Scientist: The target is a desulfoferrodoxin ferrous iron-binding domain-containing protein from Methermicoccus shengliensis: MVDAVLKKVNRPTGELNDFQKKHIPVIDAPERVRADEAFEVSVTVGEWVKHPNELGHFIEWIELYCGDVLLTRADLGPVLADPKVVFRIRLDESGTLRAVAKCNLHGVWESTKEIAVE

The starting antibody Fv, with heavy (HC) and light (LC) chains each numbered sequentially, is: VH: EVQLVESGGGLVKPGGSLRLSCAASGFTVSEYIMNWVRQAPGKGLEWVGRITHKLVVDPTDYAAPVKGRFTISRDDSKNTLYLQMNSLKSEDTAVYYCTTLYDSDSSYNSFDYWGQGTLVTVSS VL: QSVLTQPPSVSGAPGQRVTISCTGSSSNIGRGYVVYWYQQLPGTAPKLIIYGNNKRPSGVPDRFSASKSGPSASLAITGLQAEDEADYYCQSRDTRSSDLNVFGTGTKVTVL

Modelled complex:
């Protein structure tokens, strides 16, 4: 059962409203990279519409995947850690970067970005 | 004025089902987090589950003892929150409250509203 | 089976100060999760008296105060009055539980 093991992830499409814009993680990464050469990926929640960062309302963590493979995760403390993280990674095959973030009140949100590896 | 009124409690046999209602006025329930909290007679408070903003996919979360047996829903046209309780057990006997628990909107300094509760007794 | 432990009872004479501990761990309060406090008068629904670790909602007297240190929190009632006789619960969240909200075990305050 999905609720017993995994929660559904919010990935709205089309024209977004402000509630959705404050939760969708935004991936900033190169379109193309060289195989096995390190590069930076930044992930920001609240890039388009600012997300609260308060003791009772904040972003708990940000994860970065390539396809289904978890690459890295940052756990964020409330208030003192803004929901923007820069990850330094390397890839050996082209794929889909997936950023996943959790709001303590409003569930788990995801976005994707294609990346080519030469 | 914000008001929450629970109803639907009563006596039910183990294995039975019951649906609780929480009629709300003074705010739009679908835009806020709404919770169910229960209290067994002579015992402490226990969180049951919640439903969050209408725009969130899979908006419900449940405590482990009720997961798979209880379902939280709402009817936006009636501004009413529901708790569907199935496969009831004696340990589900409690007063059930609907409540906001916490203000998730910066427009409210403390968004703390509770109903007066409705008693559910599960007994053979 | 609450992960937030409170003394079962505390008591004080009118005018005295009482404190109520809420002992958690690194998976809840010690992780930096916020603490709320609720008062429950006999036969009534709970009422929020502290949010954001140490803030009072409008209408809650300033003789109620709270603090948080490491994995523990504390509620203090100064100038104890007869109407303060109630059950008190802390509430937070725990990362090791699927429960998004966890209440403490509860403390009965008795005014002597």

What is the site like?

Colleague: It is mostly loops. The HC meets target Lys8, Asn10, Phe19, Leu105 and His106, while the LC reaches Leu55, Phe58 and Glu60. All structures and binding effects here are computed, not measured.

Scientist: What happens with phenylalanine in place of HC His53, leucine in place of LC Tyr33 and tryptophan in place of LC Tyr36?

Colleague: That design ranks far lower than the start. His53 originally rests against target Phe19 and Tyr33 against Phe58, while Tyr36 grazes Gly56. No reliable pose emerges, and the three mutations cannot be judged separately.

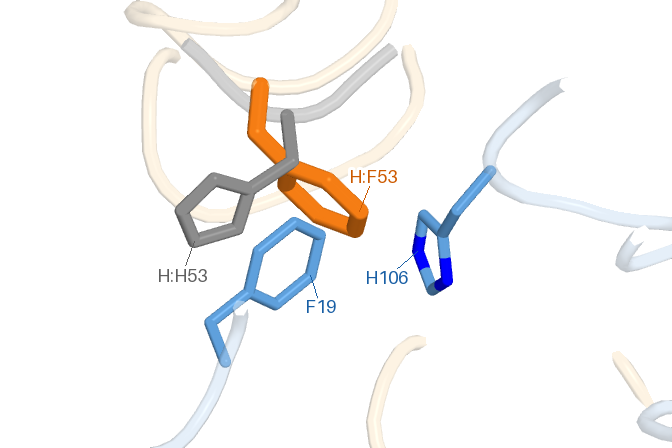
Phenylalanine in place of HC His53, overlaid on the earlier pose near Phe19 and His106, with old side chains gray, new ones orange and target residues blue. The close-ups each come from a single predicted structure, whose polar contacts are dashed; the description keeps to bonds found in a majority of the models.

Scientist: And leucine in place of HC His53, alone?

Colleague: It underperforms badly in silico. This CDR-H2 mutation is enough to leave the pose uncertain, so hydrophobicity alone seems insufficient beside target Phe19.

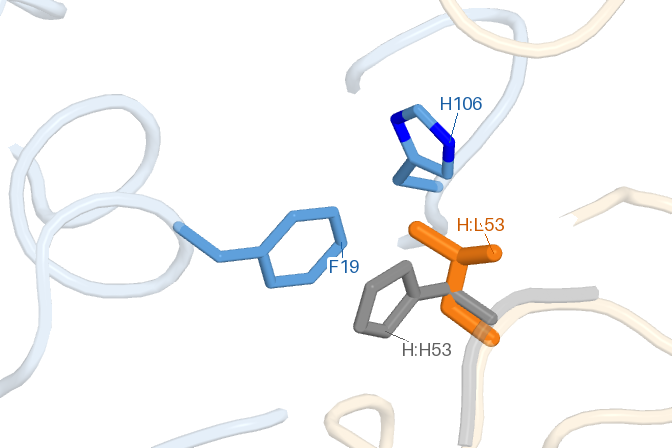
Leucine in place of HC His53, overlaid on the earlier pose near target Phe19 and His106.

Scientist: Asparagine in place of HC Asp58, with glutamine in place of HC Ser104?

Colleague: The predicted effect is strongly negative. Asp58 lies against target Lys8, and Ser104 skims His57 and Leu105. The variant has no dependable placement, and either mutation could be responsible.

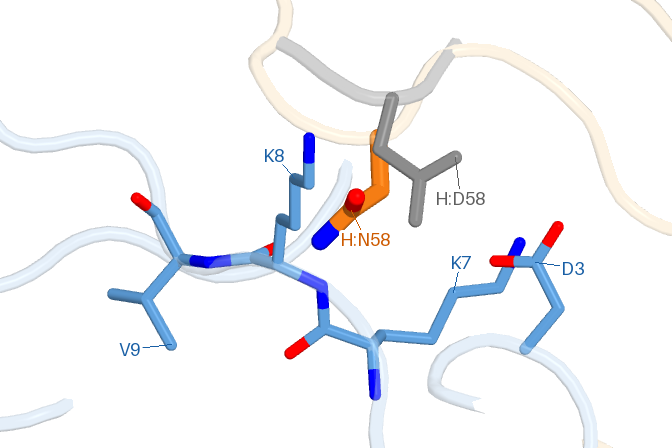
Asparagine in place of HC Asp58, overlaid on the earlier pose near target Asp3, Lys7, Lys8 and Val9.

Scientist: How about phenylalanine in place of HC Val57, tyrosine in place of HC Asp58 and tyrosine in place of LC Arg31?

Colleague: It ranks much lower. Val57 normally touches target Lys8 and hydrogen-bonds to Asn10 through its own backbone; Arg31 only brushes Asp75. The new rings may crowd the site, but there is no trustworthy pose to show it.

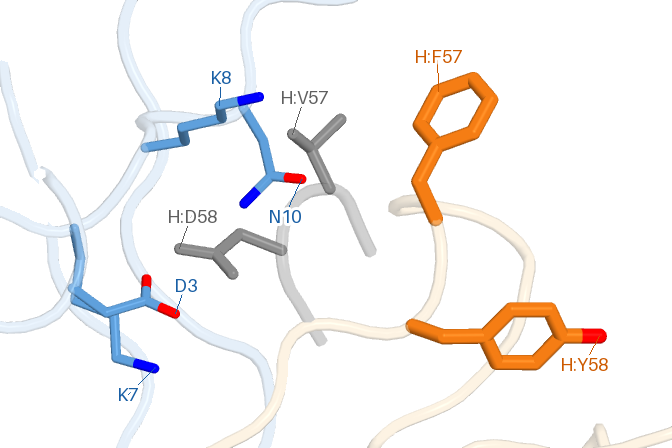
Phenylalanine and tyrosine in place of HC Val57 and Asp58, overlaid on the earlier pose near target Asp3, Lys7, Lys8 and Asn10.

Scientist: Aspartate in place of HC His53?

Colleague: It underperforms by a wide margin in silico, again without a settled pose. Since leucine also fares poorly, histidine's flat, polar ring may particularly suit target Phe19.

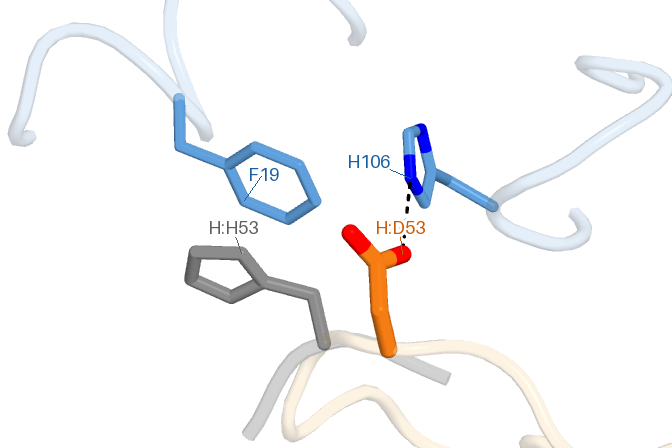
Aspartate in place of HC His53, near target Phe19 and His106.

Scientist: Glutamine in place of LC Arg93?

Colleague: This ranks far higher and becomes the incumbent. In CDR-L3, arginine forms a salt bridge with target Glu60 but sits near the like-charged Lys102. Glutamine instead hydrogen-bonds to the side chain and backbone of target Asn104. LC Tyr33 also gains a hydrogen bond to Glu60, and LC Arg31 to the backbones of Glu60 and Leu76. The neutral amide probably relieves repulsion while supplying well-placed bonds.

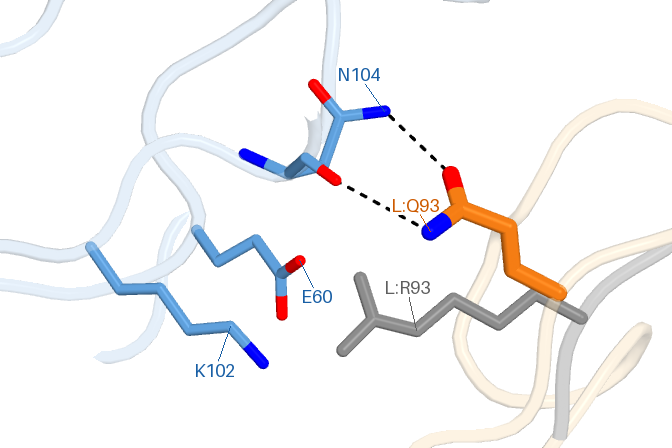
Glutamine in place of LC Arg93, near target Glu60, Lys102 and Asn104.

Scientist: Glutamate in place of both HC Val57 and HC Asp58, plus serine in place of LC Gln93?

Colleague: It ranks far below the incumbent. The antibody sits differently, and neither glutamate keeps a stable contact. Serine bonds to target Glu54, and glutamine's bonds to Asn104 are gone.

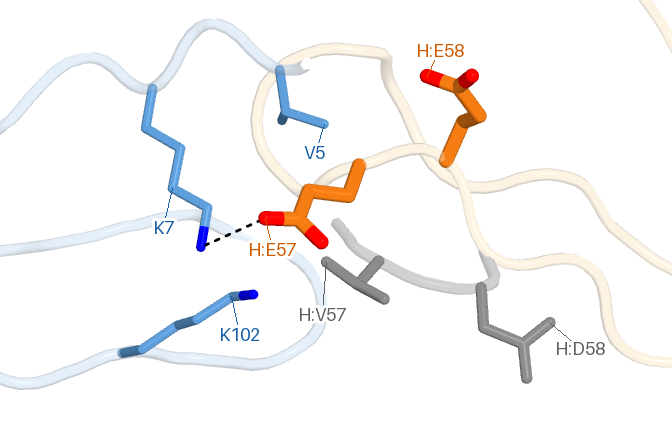
Glutamate in place of HC Val57 and Asp58, with the old binder overlaid on the new pose near target Val5, Lys7 and Lys102.

Scientist: Lysine in place of HC Thr52, glutamine in place of HC Ser104 and phenylalanine in place of LC Tyr33?

Colleague: The predicted effect is sharply negative, with no credible pose. Thr52 bonds to the backbone of target Leu105, and Tyr33 to Glu60. Both hydroxyls disappear while the marginal Ser104 grows longer, so no single cause stands out.

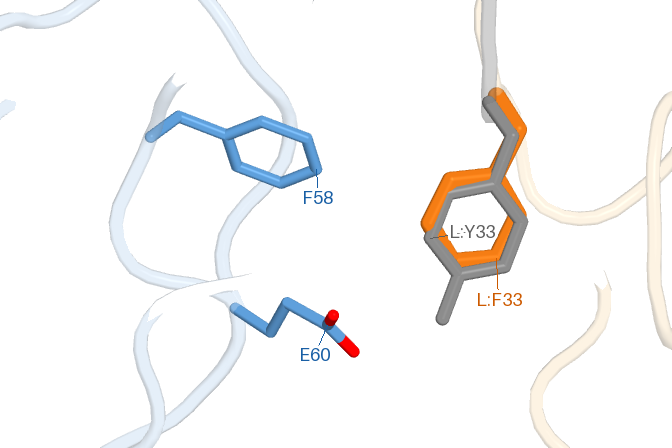
Phenylalanine in place of LC Tyr33, overlaid on the earlier pose near target Phe58 and Glu60.

Scientist: Threonine in place of both HC Ile33 and LC Gly32?

Colleague: It ranks lower. Isoleucine's hydrophobic contact with target Leu105 disappears, and the LC threonine only grazes Phe58 and Pro78. HC Thr52 and LC Arg31 lose their bonds to the target backbone, and Arg31 comes near the positive target Arg73.

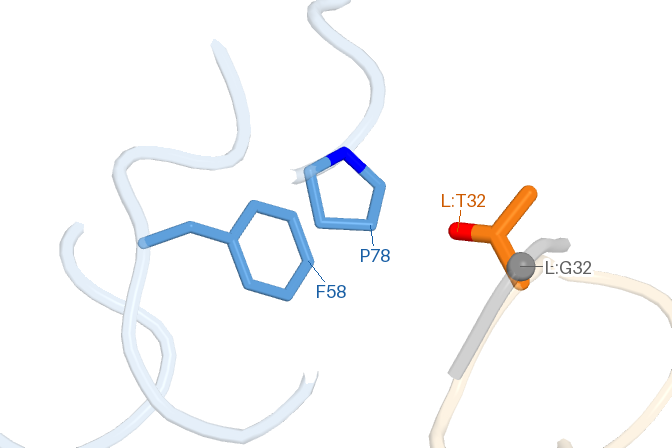
Threonine in place of LC Gly32, near target Phe58 and Pro78.

Scientist: Asparagine in place of HC Ser106, with leucine in place of LC Gln93?

Colleague: In silico it underperforms heavily. Serine's hydrogen bond to target Glu54 goes. Leucine leans on Phe58, but its side chain cannot hydrogen-bond to Asn104, and LC Arg31 and Tyr33 lose their bonds too. The new packing apparently fails to compensate.

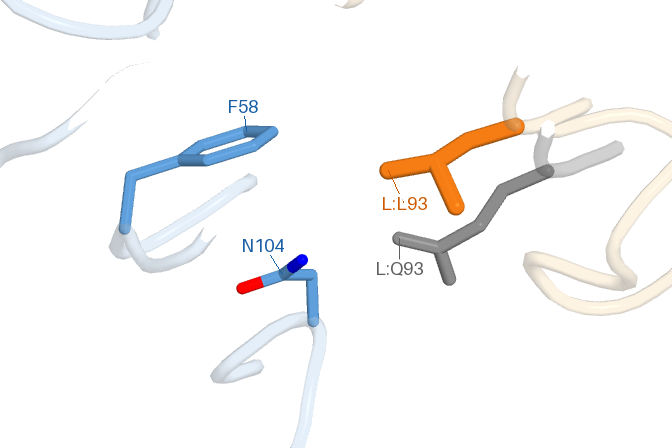
Leucine in place of LC Gln93, near target Phe58 and Asn104.

Scientist: Valine in place of HC Ile33, aspartate in place of HC Leu55 and alanine in place of HC Ser104?

Colleague: This outperforms the incumbent in silico and replaces it. Valine still touches target Leu105, and alanine brushes Glu54. Aspartate keeps leucine's contact with Phe19 and adds a hydrogen bond to Asn17. That bond is a plausible contributor, though the mutations arrive together.

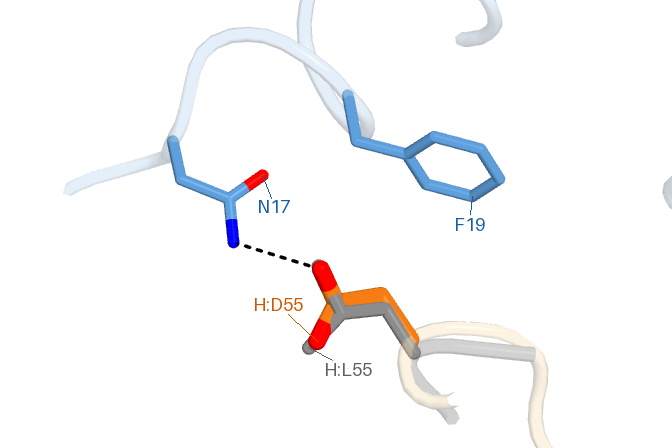
Aspartate in place of HC Leu55, near target Asn17 and Phe19.

Scientist: Tryptophan in place of LC Arg31, and phenylalanine in place of LC Tyr33?

Colleague: The predicted effect is negative. Both CDR-L1 rings lie against target Phe58 and Glu60, and tryptophan reaches Asp75, but the original residues' hydrogen bonds are lost. Although LC Thr95 picks up one to Glu60, this acidic patch seems to prefer the original donors.

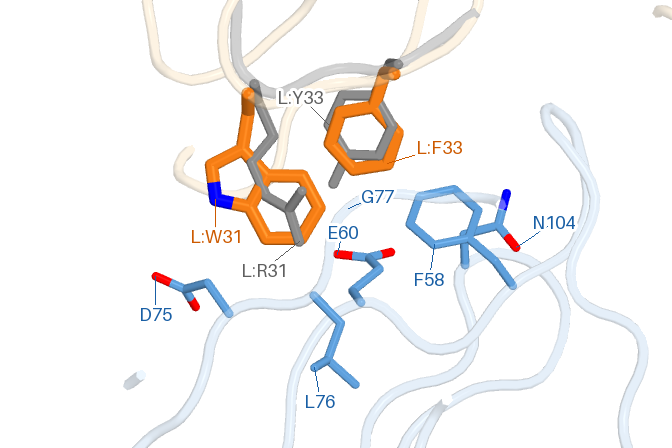
Tryptophan and phenylalanine in place of LC Arg31 and Tyr33, near target Phe58, Glu60, Asp75, Leu76, Gly77 and Asn104.

Scientist: Serine in place of HC Asp103, with arginine in place of LC Gln93?

Colleague: It ranks lower. Serine loses a faint contact with target Gly56. Arginine recovers its salt bridge to Glu60 but again approaches Lys102, and the bonds from LC positions 31, 33 and 93 that came with glutamine vanish. That fits the earlier single mutation.

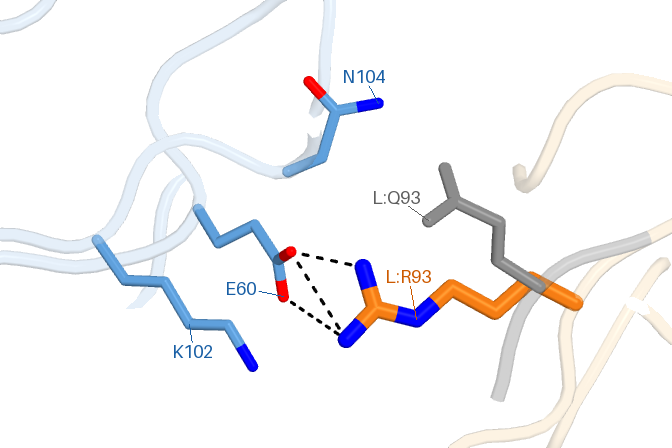
Arginine in place of LC Gln93, near target Glu60, Lys102 and Asn104.

Scientist: Arginine in place of HC Thr52, and tryptophan in place of HC Asp58?

Colleague: It ranks far lower, and the pose is unresolved. Both side chains are much larger than those meeting target Leu105 and Lys8, so crowding is possible.

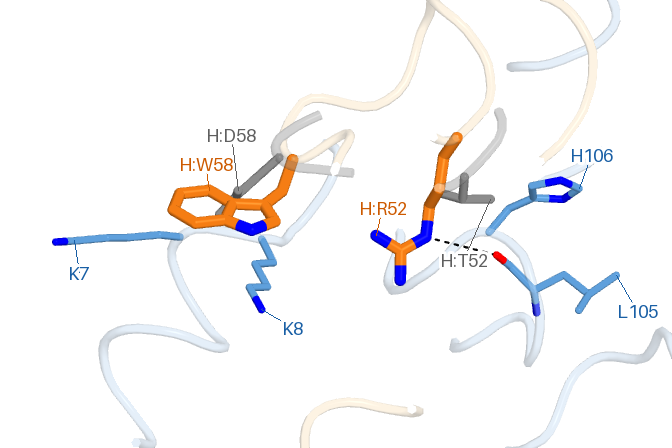
Arginine and tryptophan in place of HC Thr52 and Asp58, near target Lys7, Lys8, Leu105 and His106.

Scientist: Aspartate in place of HC Thr52, and serine in place of HC Ala104?

Colleague: The predicted effect is positive, making this the incumbent. Aspartate trades threonine's bond to the target Leu105 backbone for packing and a hydrogen bond with His106. Serine bonds to Glu54, which alanine only brushes. LC Val34 gains contact with target Gly56, while HC Val33 leaves Leu105 and HC Val56 leaves His106. Either new hydrogen bond could explain the gain.

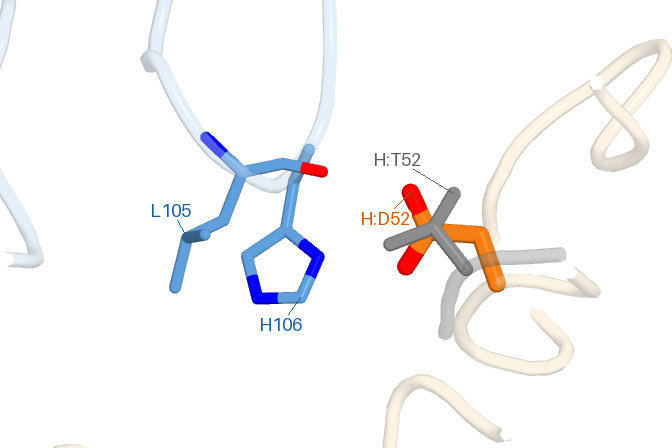
Aspartate in place of HC Thr52, near target Leu105 and His106.

Scientist: Glutamine in place of HC Asp58?

Colleague: It ranks about level, so the incumbent stays. Glutamine touches target Lys7 and Lys8, but aspartate's backbone hydrogen bond to Lys8 is lost. A negative charge here appears dispensable.

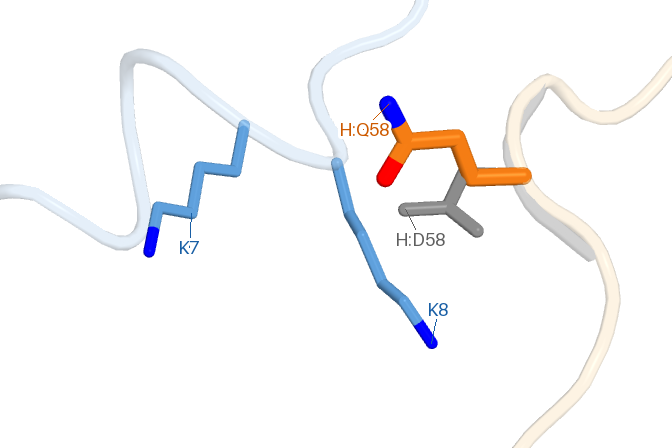
Glutamine in place of HC Asp58, near target Lys7 and Lys8.

Scientist: Lysine in place of HC Arg50, proline in place of HC His53 and alanine in place of LC Tyr36?

Colleague: It underperforms severely in silico, with no convincing pose. The mutations remove the arginine bonded to the target Leu105 backbone, the ring against Phe19 and a light touch on Gly56. Earlier results make losing His53 a suspect.

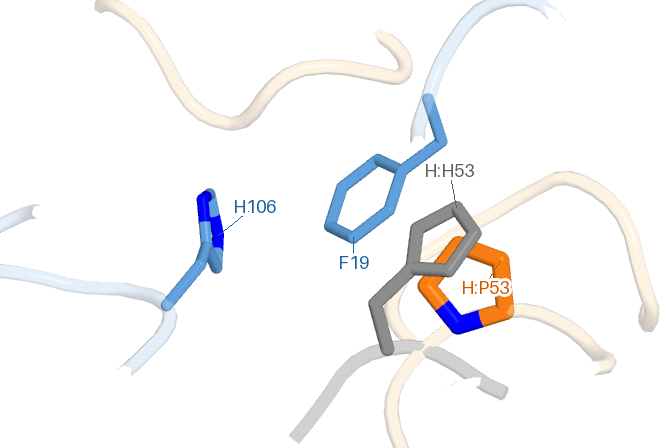
Proline in place of HC His53, near target Phe19 and His106.

Scientist: Which design is best overall?

Colleague: The one carrying HC Val33, Asp52 and Asp55 and LC Gln93, with HC Ser104 restored. It ranks far above the start, with a confidently predicted interface: VH: EVQLVESGGGLVKPGGSLRLSCAASGFTVSEYVMNWVRQAPGKGLEWVGRIDHKDVVDPTDYAAPVKGRFTISRDDSKNTLYLQMNSLKSEDTAVYYCTTLYDSDSSYNSFDYWGQGTLVTVSS VL: QSVLTQPPSVSGAPGQRVTISCTGSSSNIGRGYVVYWYQQLPGTAPKLIIYGNNKRPSGVPDRFSASKSGPSASLAITGLQAEDEADYYCQSQDTRSSDLNVFGTGTKVTVL

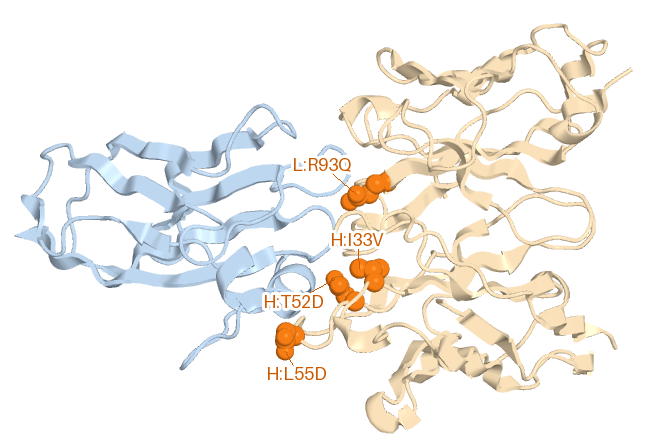
The final complex, with the target pale blue, the binder pale orange and side chains differing from the start as orange spheres.

Scientist: So what does this target want?

Colleague: On the LC, the predictions favor a neutral amide at 93 for target Asn104, with the donors Arg31 and Tyr33 facing Glu60.

On the HC, they favor keeping His53 against target Phe19, Arg50 at the Leu105 backbone and Val57 beside Asn10. The best design adds aspartates at 52 and 55 for His106 and Asn17, though neither is assessed alone. Its HC Ser104 bonds to Glu54, and HC Asp61 and Asp105 form salt bridges with Lys8 and Lys22.

They argue against replacing HC His53, putting positive charge near target Lys102, or trading hydrogen bonds for hydrophobic bulk. Long basic residues at HC 52 and aromatics at HC 58 also look risky, although they appear only in combinations.